# Editing a nanobody against ribosomal protein eS24

The target is small ribosomal subunit protein eS24 from Methanococcus aeolicus: MEIKITSDRANPLLHRREVKFIANYDGTTPSVNEIKMKITAMLNADKSLTIVDSICQEYGNTESLGYVKIYDDEKSMNLFEKKSVLEKNKIEEAETTEEDGE

The starting nanobody is: QLQLQESGPGLVKPSETLSLTCTVSGGIGLGSDIVYGWIRQPPGKGLEWIGHIDGSGNTNYEPSLENRVTISVDTSKNQFSLKLSSVTAADTAVYYCARADTNEPGGHRGQGTLVTVSS

Folding the sequences together gives this model.
Amino acid sequence: MEIKITSDRANPLLHRREVKFIANYDGTTPSVNEIKMKITAMLNADKSLTIVDSICQEYGNTESLGYVKIYDDEKSMNLFEKKSVLEKNKIEEAETTEEDGE
Amino acid sequence: QLQLQESGPGLVKPSETLSLTCTVSGGIGLGSDIVYGWIRQPPGKGLEWIGHIDGSGNTNYEPSLENRVTISVDTSKNQFSLKLSSVTAADTAVYYCARADTNEPGGHRGQGTLVTVSS
């Protein structure tokens, strides 16, 4: 899987960095954890402060358009993200991590 | 197209209150997902967050300014405001009002207004 950053902007009102990207891959759409690991490594960012907002597969292509939010701290992340989005990201990450642990 | 416009005095004396208003052309949205706030840039420095108020009236302020800052909204005038009390020369900056939807990237920011604190 290759990731190309298409936009990387600071949002000082919301204490976050807003990153858009294109993921190119063969076969199945990448998991949330795979995306978080690659994005945080590329940007030298904290995985625990990174929320994958959306991944949208282009019709007829082996690529997806993605959007991640990287918060400045845990207080800001909890303040501005919906609790349901936070829980969804934690569940998806934990499921992938358990597979890696096998 | 949504636009934000700052208004208020460009010169404020030390120890007085800095008072600015932002007019939102699309109106003030209700709900906690819409955030209205103030950011400033002192001369030669980066952007500094001052605080925000959401469409439900919840506020958050920069801890170092918390005891001097008030942000409020007037939905009937489509405006939100900043009051910063007991100003000093350190409060001289370009002040920007801003709006963001927490569910969307980016946001809207005014052109900025210079406020100078001087005798």
């Amino acid at each position: 899987m290759e990731i190309k950053i298409t936009s990387d902007r600071a949002n000082p009102l919301l204490h976050r960095r807003e990153v858009k990207f294109i993921a190119n891959y063969d076969g199945t759409t990448p998991s949330v954890n795979e995306i978080k690991m690659k994005i945080t490594a590329m940007l030298n960012a904290d995985k625990s402060l990174t929320i994958v907002d959306s991944i949208c597969q282009e019709y007829g292509n082996t690529e997806s358009l993605g959007y991640v939010k990287i918060y400045d701290d845990e207080k800001s992340m909890n303040l501005f993200e919906k609790k349901s989005v936070l829980e969804k990201n934690k569940i998806e990450e934990a499921e992938t991590t358990e597979e890696d642990g096998e | 197209q949504l636009q934000l416009q700052e208004s208020g005095p460009g010169l404020v004396k030390p120890s007085e209150t800095l008072s600015l208003t932002c007019t939102v052309s699309g109106g003030i949205g209700l709900g906690s997902d819409i955030v209205y706030g103030w950011i400033r840039q002192p001369p030669g420095k980066g952007l500094e967050w001052i605080g925000h108020i959401d469409g439900s009236g919840n506020t958050n302020y920069e801890p170092s300014l918390e005891n001097r800052v008030t942000i409020s909204v007037d939905t009937s005038k489509n405006q939100f405001s900043l009051k910063l009390s007991s100003v000093t020369a350190a409060d001289t900056a370009v002040y920007y009002c801003a709006r963001a939807d927490t569910n969307e990237p980016g946001g809207h920011r005014g052109q900025g207004t210079l406020v100078t604190v001087s005798s």

Numbering is sequential along each chain, and residues belong to the nanobody unless marked as the target's. The site combines a hydrophobic patch (target Pro12, Leu13, Leu14, Leu79 and Phe80) with strands bearing target Asn11, His15, Arg16, Glu18, Lys20 and Tyr67. Framework residues and all three binding loops (CDRs) meet the patch, while CDR3 also hydrogen-bonds to the strands.

All structures and binding effects here are computed, not measured. Each variant is built from and compared with the template, the best design so far.

## 1. Positions 35, 60 and 106

The edits are valine 35 to tyrosine, asparagine 60 to aspartate and glycine 106 to arginine. Val35 rests on target Leu13 and Leu14, Asn60 grazes target Lys75 and Leu79, and Gly106 makes backbone hydrogen bonds with target Asn11 and Glu18.

The variant is predicted to impair binding severely. No reliable pose emerges; positions 35 and 106 may lack room for large side chains.

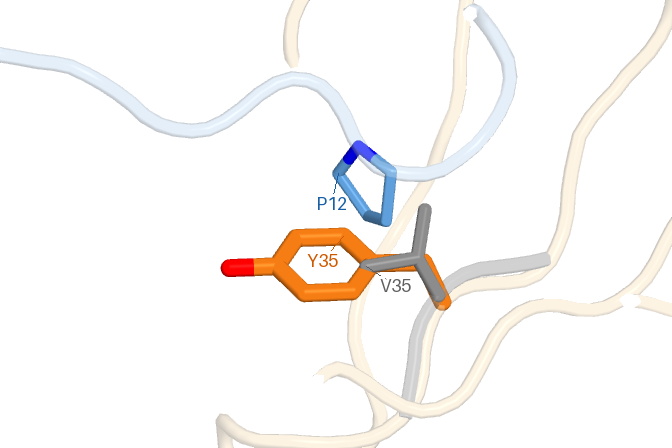
Valine 35 to tyrosine near target Pro12, with the old binder overlaid on the new pose (old side chain gray, new orange, target blue). Throughout, dashed lines are the polar contacts of just the one model drawn; the discussion ignores those that don't recur across predictions.

## 2. Positions 35, 103 and 105

This variant changes valine 35 to isoleucine, asparagine 103 to threonine and proline 105 to asparagine. Val35 meets the patch, Asn103 brushes target Lys82, and Pro105 lies against target Lys20 and Tyr67.

These edits are expected to hurt greatly. The nanobody cannot be placed confidently, perhaps because losing proline loosens CDR3.

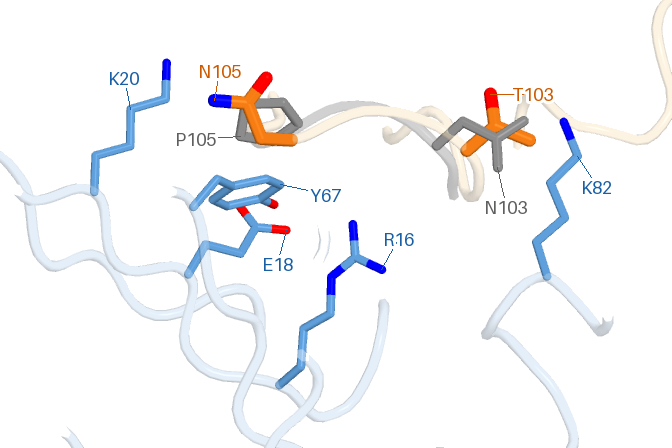
Proline 105 to asparagine and asparagine 103 to threonine, with target Lys20, Tyr67 and Lys82.

## 3. Positions 29, 104 and 107

The edits are glycine 29 to aspartate, glutamate 104 to leucine and glycine 107 to leucine. Only Glu104 has a stable contact, a backbone hydrogen bond with target Arg16.

The combination is predicted to improve binding and becomes the template. Leu104 keeps the bond, and Leu107 lightly touches target Asn11 and Leu13. Removing a negative charge near target Glu18 may contribute.

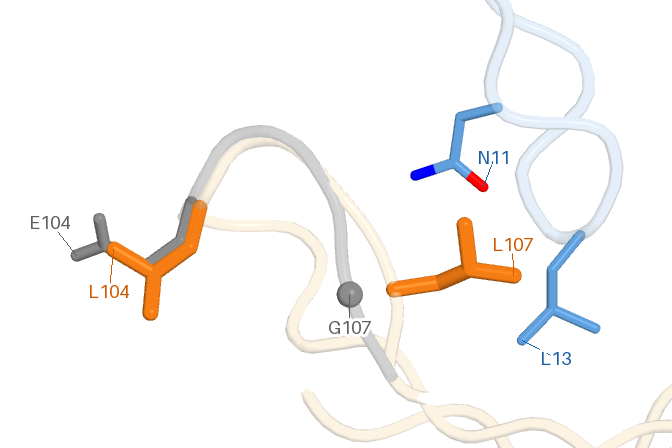
Glutamate 104 and glycine 107 to leucine, with target Asn11 and Leu13.

## 4. Positions 33, 56 and 60

Next come aspartate 33 to asparagine, serine 56 to glycine and asparagine 60 to glycine. Asp33 forms a salt bridge with target Lys82, Ser56 has no lasting contact, and Asn60 grazes target Lys75 and Leu79.

This set is expected to help slightly and is carried forward. None of the new residues holds a contact, suggesting that the salt bridge is dispensable.

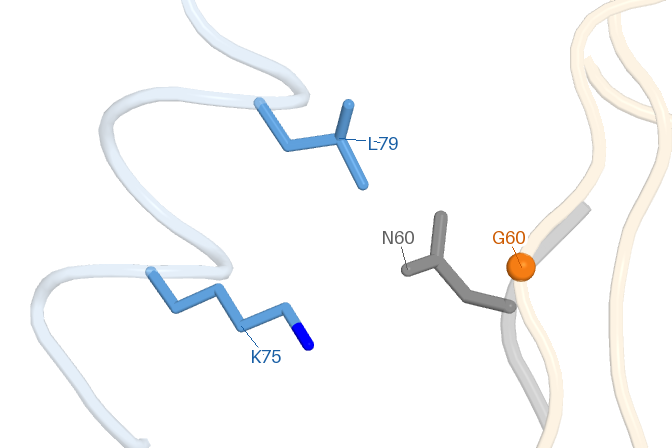
Asparagine 60 to glycine, with target Lys75 and Leu79.

## 5. Positions 30, 104 and 107

This variant changes leucine 30 to threonine and leucines 104 and 107 to glutamate. Leu30 lacks a stable contact, Leu104 bonds to target Arg16, and Leu107 skims target Asn11, Pro12 and Leu13.

The edits are predicted to diminish binding. Both glutamates keep those contacts, but His52 loses its packing against target Phe80. Negative charge may suit this part of CDR3 poorly.

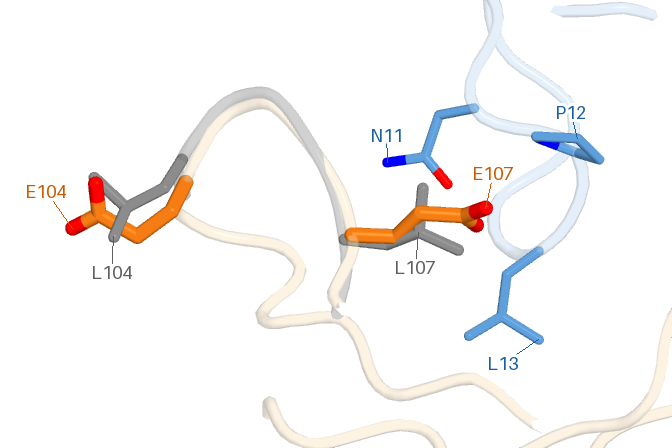
Leucines 104 and 107 to glutamate, with target Asn11, Pro12 and Leu13.

## 6. Positions 32 and 54

The edits, serine 32 to proline and aspartate 54 to asparagine, replace residues without persistent target contacts.

The pair is predicted to be tolerated, with no clear gain, so the template stays. Neither new residue engages the target, and added packing elsewhere, including Leu47 on target Pro12, brings no evident benefit.

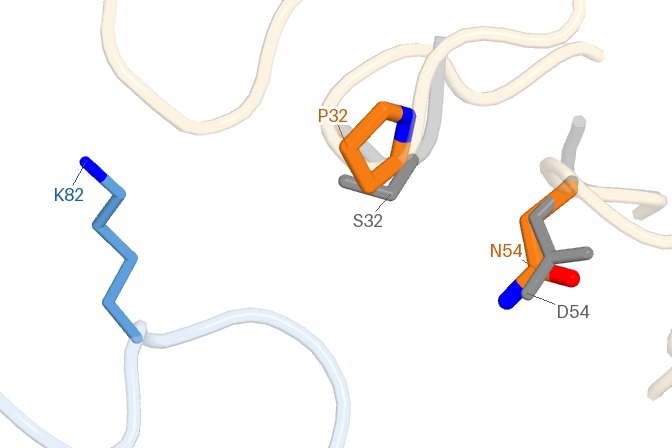
Serine 32 to proline and aspartate 54 to asparagine, with target Lys82.

## 7. Positions 104 and 105

Here the edits are leucine 104 to glutamate and proline 105 to glutamate. Leu104 bonds to target Arg16, and Pro105 rests on target Tyr67.

The variant is predicted to be damaging. Glu105 gains a salt bridge with target Lys20, but Val35 and Thr102 lose their packing on target Phe80, which may matter more.

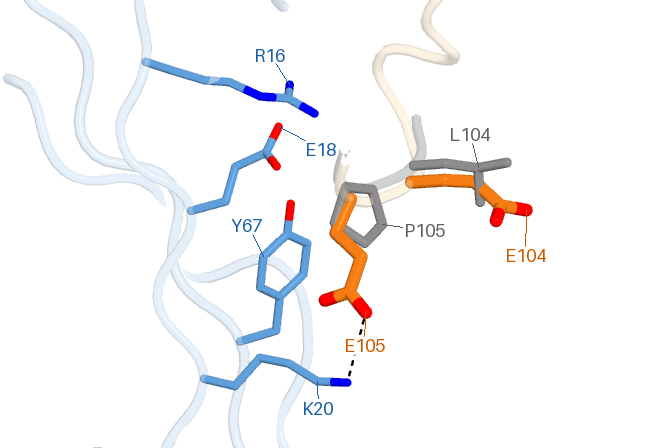
Leucine 104 and proline 105 to glutamate, with target Arg16, Glu18, Lys20 and Tyr67.

## 8. Positions 31 and 54

This variant changes glycine 31 to aspartate in CDR1 and aspartate 54 to asparagine in CDR2. Neither old residue consistently touches the target.

The edits are predicted to boost binding slightly and join the template. The new residues also lack stable contacts, leaving the gain unexplained.

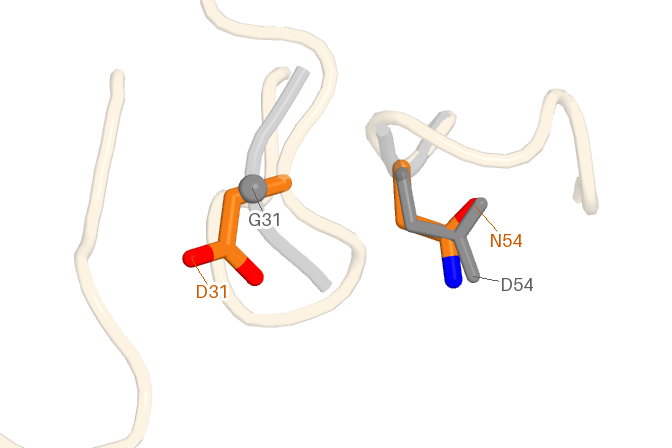
Glycine 31 to aspartate and aspartate 54 to asparagine, with no target residue near enough to draw.

## 9. Positions 99 and 100

The edits are arginine 99 to phenylalanine and alanine 100 to lysine. Arg99 brushes target Leu13, and Ala100 sits against target Leu14.

Together they are expected to hurt badly, and no dependable pose results. A long, charged lysine plausibly fits poorly against the hydrophobic patch.

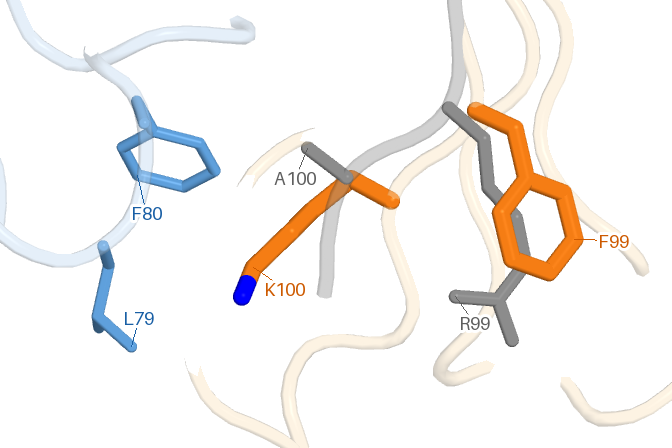
Arginine 99 to phenylalanine and alanine 100 to lysine, with target Leu79 and Phe80 and the old binder overlaid on the new pose.

## 10. Positions 98, 104 and 105

Next are alanine 98 to phenylalanine, leucine 104 to aspartate and proline 105 to alanine. The old residues respectively graze target Leu13, bond to target Arg16 and lean on target Tyr67.

This combination is predicted to be highly damaging. The pose is uncertain; added bulk, added charge or lost rigidity could be responsible.

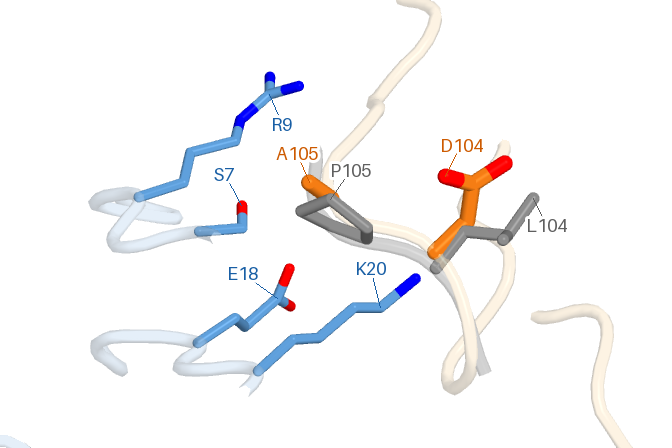
Leucine 104 to aspartate and proline 105 to alanine, with target Glu18 and Lys20 and the old binder overlaid on the new pose.

## 11. Positions 105, 106 and 107

The edits are proline 105 to tryptophan, glycine 106 to lysine and leucine 107 to glutamine. Pro105 meets target Tyr67, Gly106 bonds to target Asn11 and Glu18, and Leu107 skims target Asn11 and Pro12.

They are predicted to diminish binding sharply. Trp105 packs broadly around target Tyr67, and Gln107 hydrogen-bonds to target Ala10 and Glu18. However, the backbone bonds at 104 and 106 disappear, probably outweighing these gains.

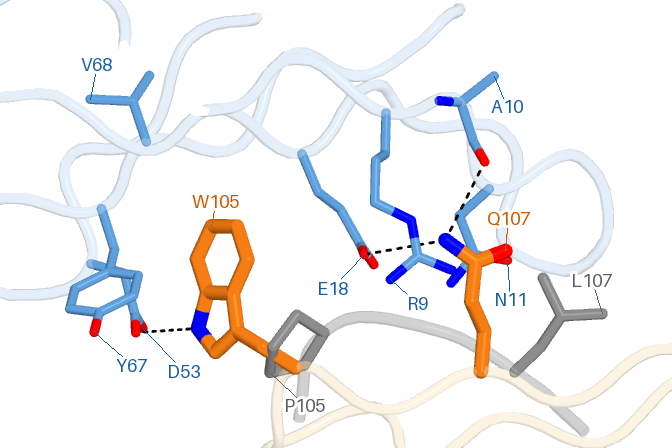
Proline 105 to tryptophan and leucine 107 to glutamine, with target Ala10, Glu18, Asp53 and Tyr67.

## 12. Positions 33, 98 and 101

This variant changes asparagine 33 to aspartate, alanine 98 to leucine and aspartate 101 to isoleucine. The old contacts are light: Asn33 with target Lys82, Ala98 with target Leu13, and Asp101 with target Leu14 and Arg16.

The set is expected to hurt slightly. The salt bridge returns and Leu98 presses on target Leu13, but Ile39, Trp49 and Thr102 lose patch contacts, perhaps through crowding.

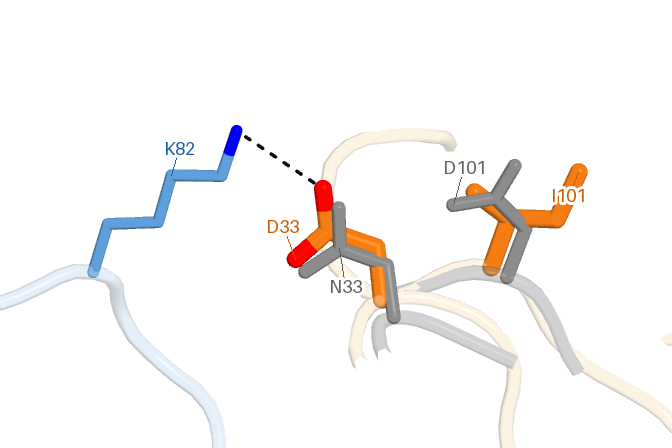
Aspartate 101 to isoleucine and asparagine 33 to aspartate, with target Lys82.

## 13. Positions 52, 104 and 105

The edits are histidine 52 to tryptophan, leucine 104 to lysine and proline 105 to glutamine. The old residues contact target Phe80, Arg16 and Tyr67, respectively.

The variant is predicted to impair binding greatly. Trp52 covers target Leu79 and Phe80, and Gln105 hydrogen-bonds to target Ser7 and Glu18. Packing on target Tyr67 is lost, which may contribute.

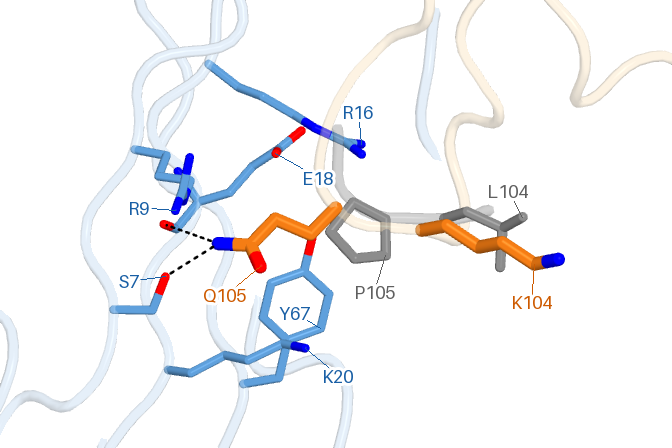
Proline 105 to glutamine and leucine 104 to lysine, with target Ser7, Arg16, Glu18 and Tyr67.

## 14. Positions 104 and 105

Changing leucine 104 to glutamate and proline 105 to tyrosine replaces the partners of target Arg16 and Tyr67.

The pair is predicted to diminish binding. Glu104 keeps the backbone bond, while Tyr105 packs widely and bonds to the backbone of target Tyr67 and Val68. These contacts do not explain the decline; charge or loop flexibility might.

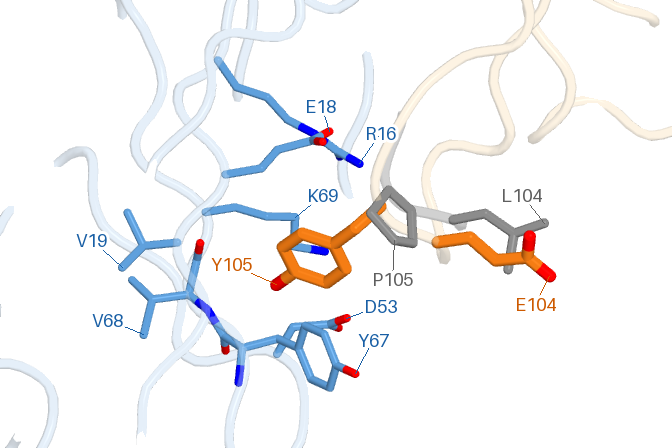
Proline 105 to tyrosine and leucine 104 to glutamate, with target Arg16, Glu18, Tyr67 and Val68.

## 15. Positions 99, 102 and 103

The edits are arginine 99 to tyrosine, threonine 102 to tyrosine and asparagine 103 to aspartate. Arg99 and Asn103 graze target Leu13 and Lys82, respectively. Thr102 lies against target Leu14 and Phe80 and makes a backbone bond with target Arg16.

This variant is expected to hurt. Both tyrosines preserve the old contacts, and Asp103 forms a salt bridge with target Lys82. Leu47 and Leu107 gain patch contacts while Ile39 and His52 lose theirs, suggesting a less favorable seating.

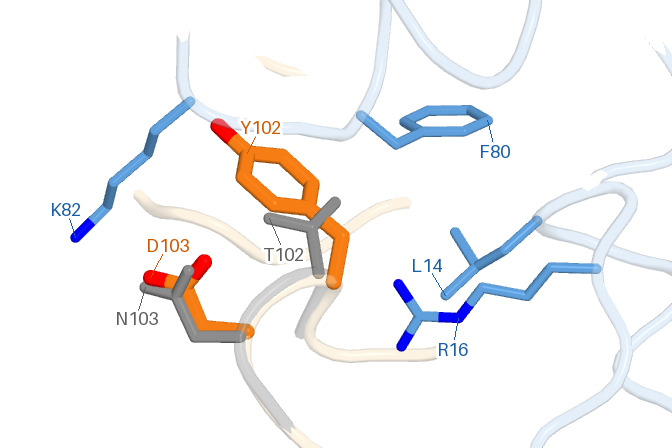
Threonine 102 to tyrosine and asparagine 103 to aspartate, with target Leu14, Arg16, Phe80 and Lys82.

## 16. Positions 30, 60 and 107

This variant changes leucine 30 to threonine, glycine 60 to asparagine and leucine 107 to glutamate. Of the old residues, only Leu107 keeps any contact, brushing target Asn11 and Pro12.

The edits are predicted to be very damaging. Asn60 meets target Leu79 and Glu107 bonds to the backbone of target Leu13, but Val35 loses target Phe80. As in variant 5, charge beside the patch may be costly, although both variants also carry Thr30.

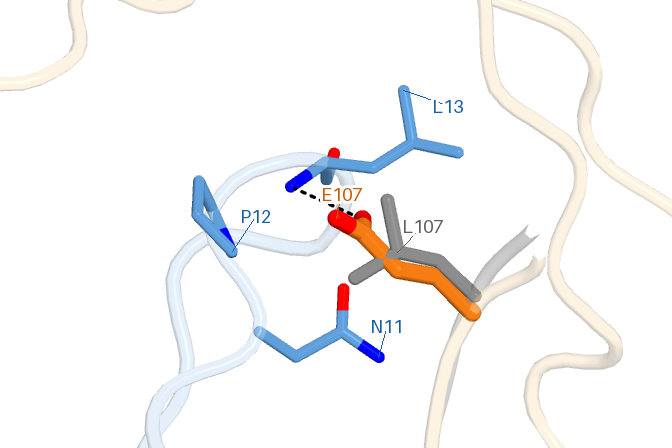
Leucine 107 to glutamate, with target Asn11, Pro12 and Leu13.

## What the target wants

The best design is variant 8, which includes the edits of variants 3 and 4: QLQLQESGPGLVKPSETLSLTCTVSGGIDLDSNIVYGWIRQPPGKGLEWIGHINGGGNTGYEPSLENRVTISVDTSKNQFSLKLSSVTAADTAVYYCARADTNLPGLHRGQGTLVTVSS

It is predicted to bind far better than the starting nanobody, with moderate confidence in the modelled interface.

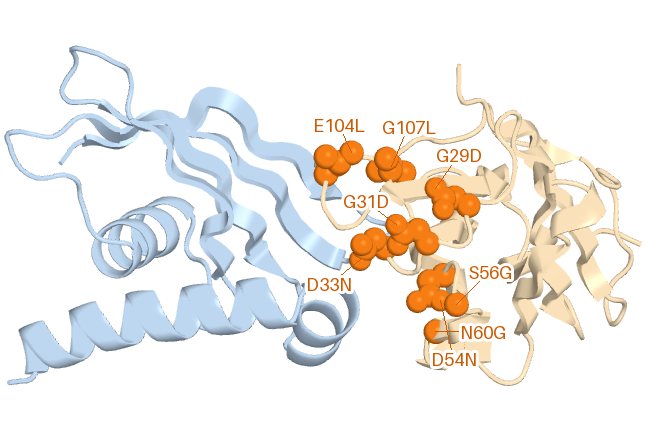
The final complex, with the target pale blue, the nanobody pale orange and side chains that differ from the start as orange spheres.

The predictions favor covering the target's hydrophobic patch with compact side chains at Val35, Ala100 and Thr102, aliphatic Ile39, and the rings of Trp49 and His52. In CDR3, they favor backbone hydrogen bonds linking positions 102 and 104 to target Arg16, and Gly106 to target Asn11 and Glu18, with Pro105 against target Tyr67. Leucine is the preferred residue among those tried at 104 and 107.

They disfavor replacing Pro105 or Gly106, placing charge at 104 or 107, and enlarging positions 35, 98 or 100, although no edit is tested alone. Extra salt bridges and hydrogen bonds appear to be a poor trade for patch packing or the backbone bonds of CDR3.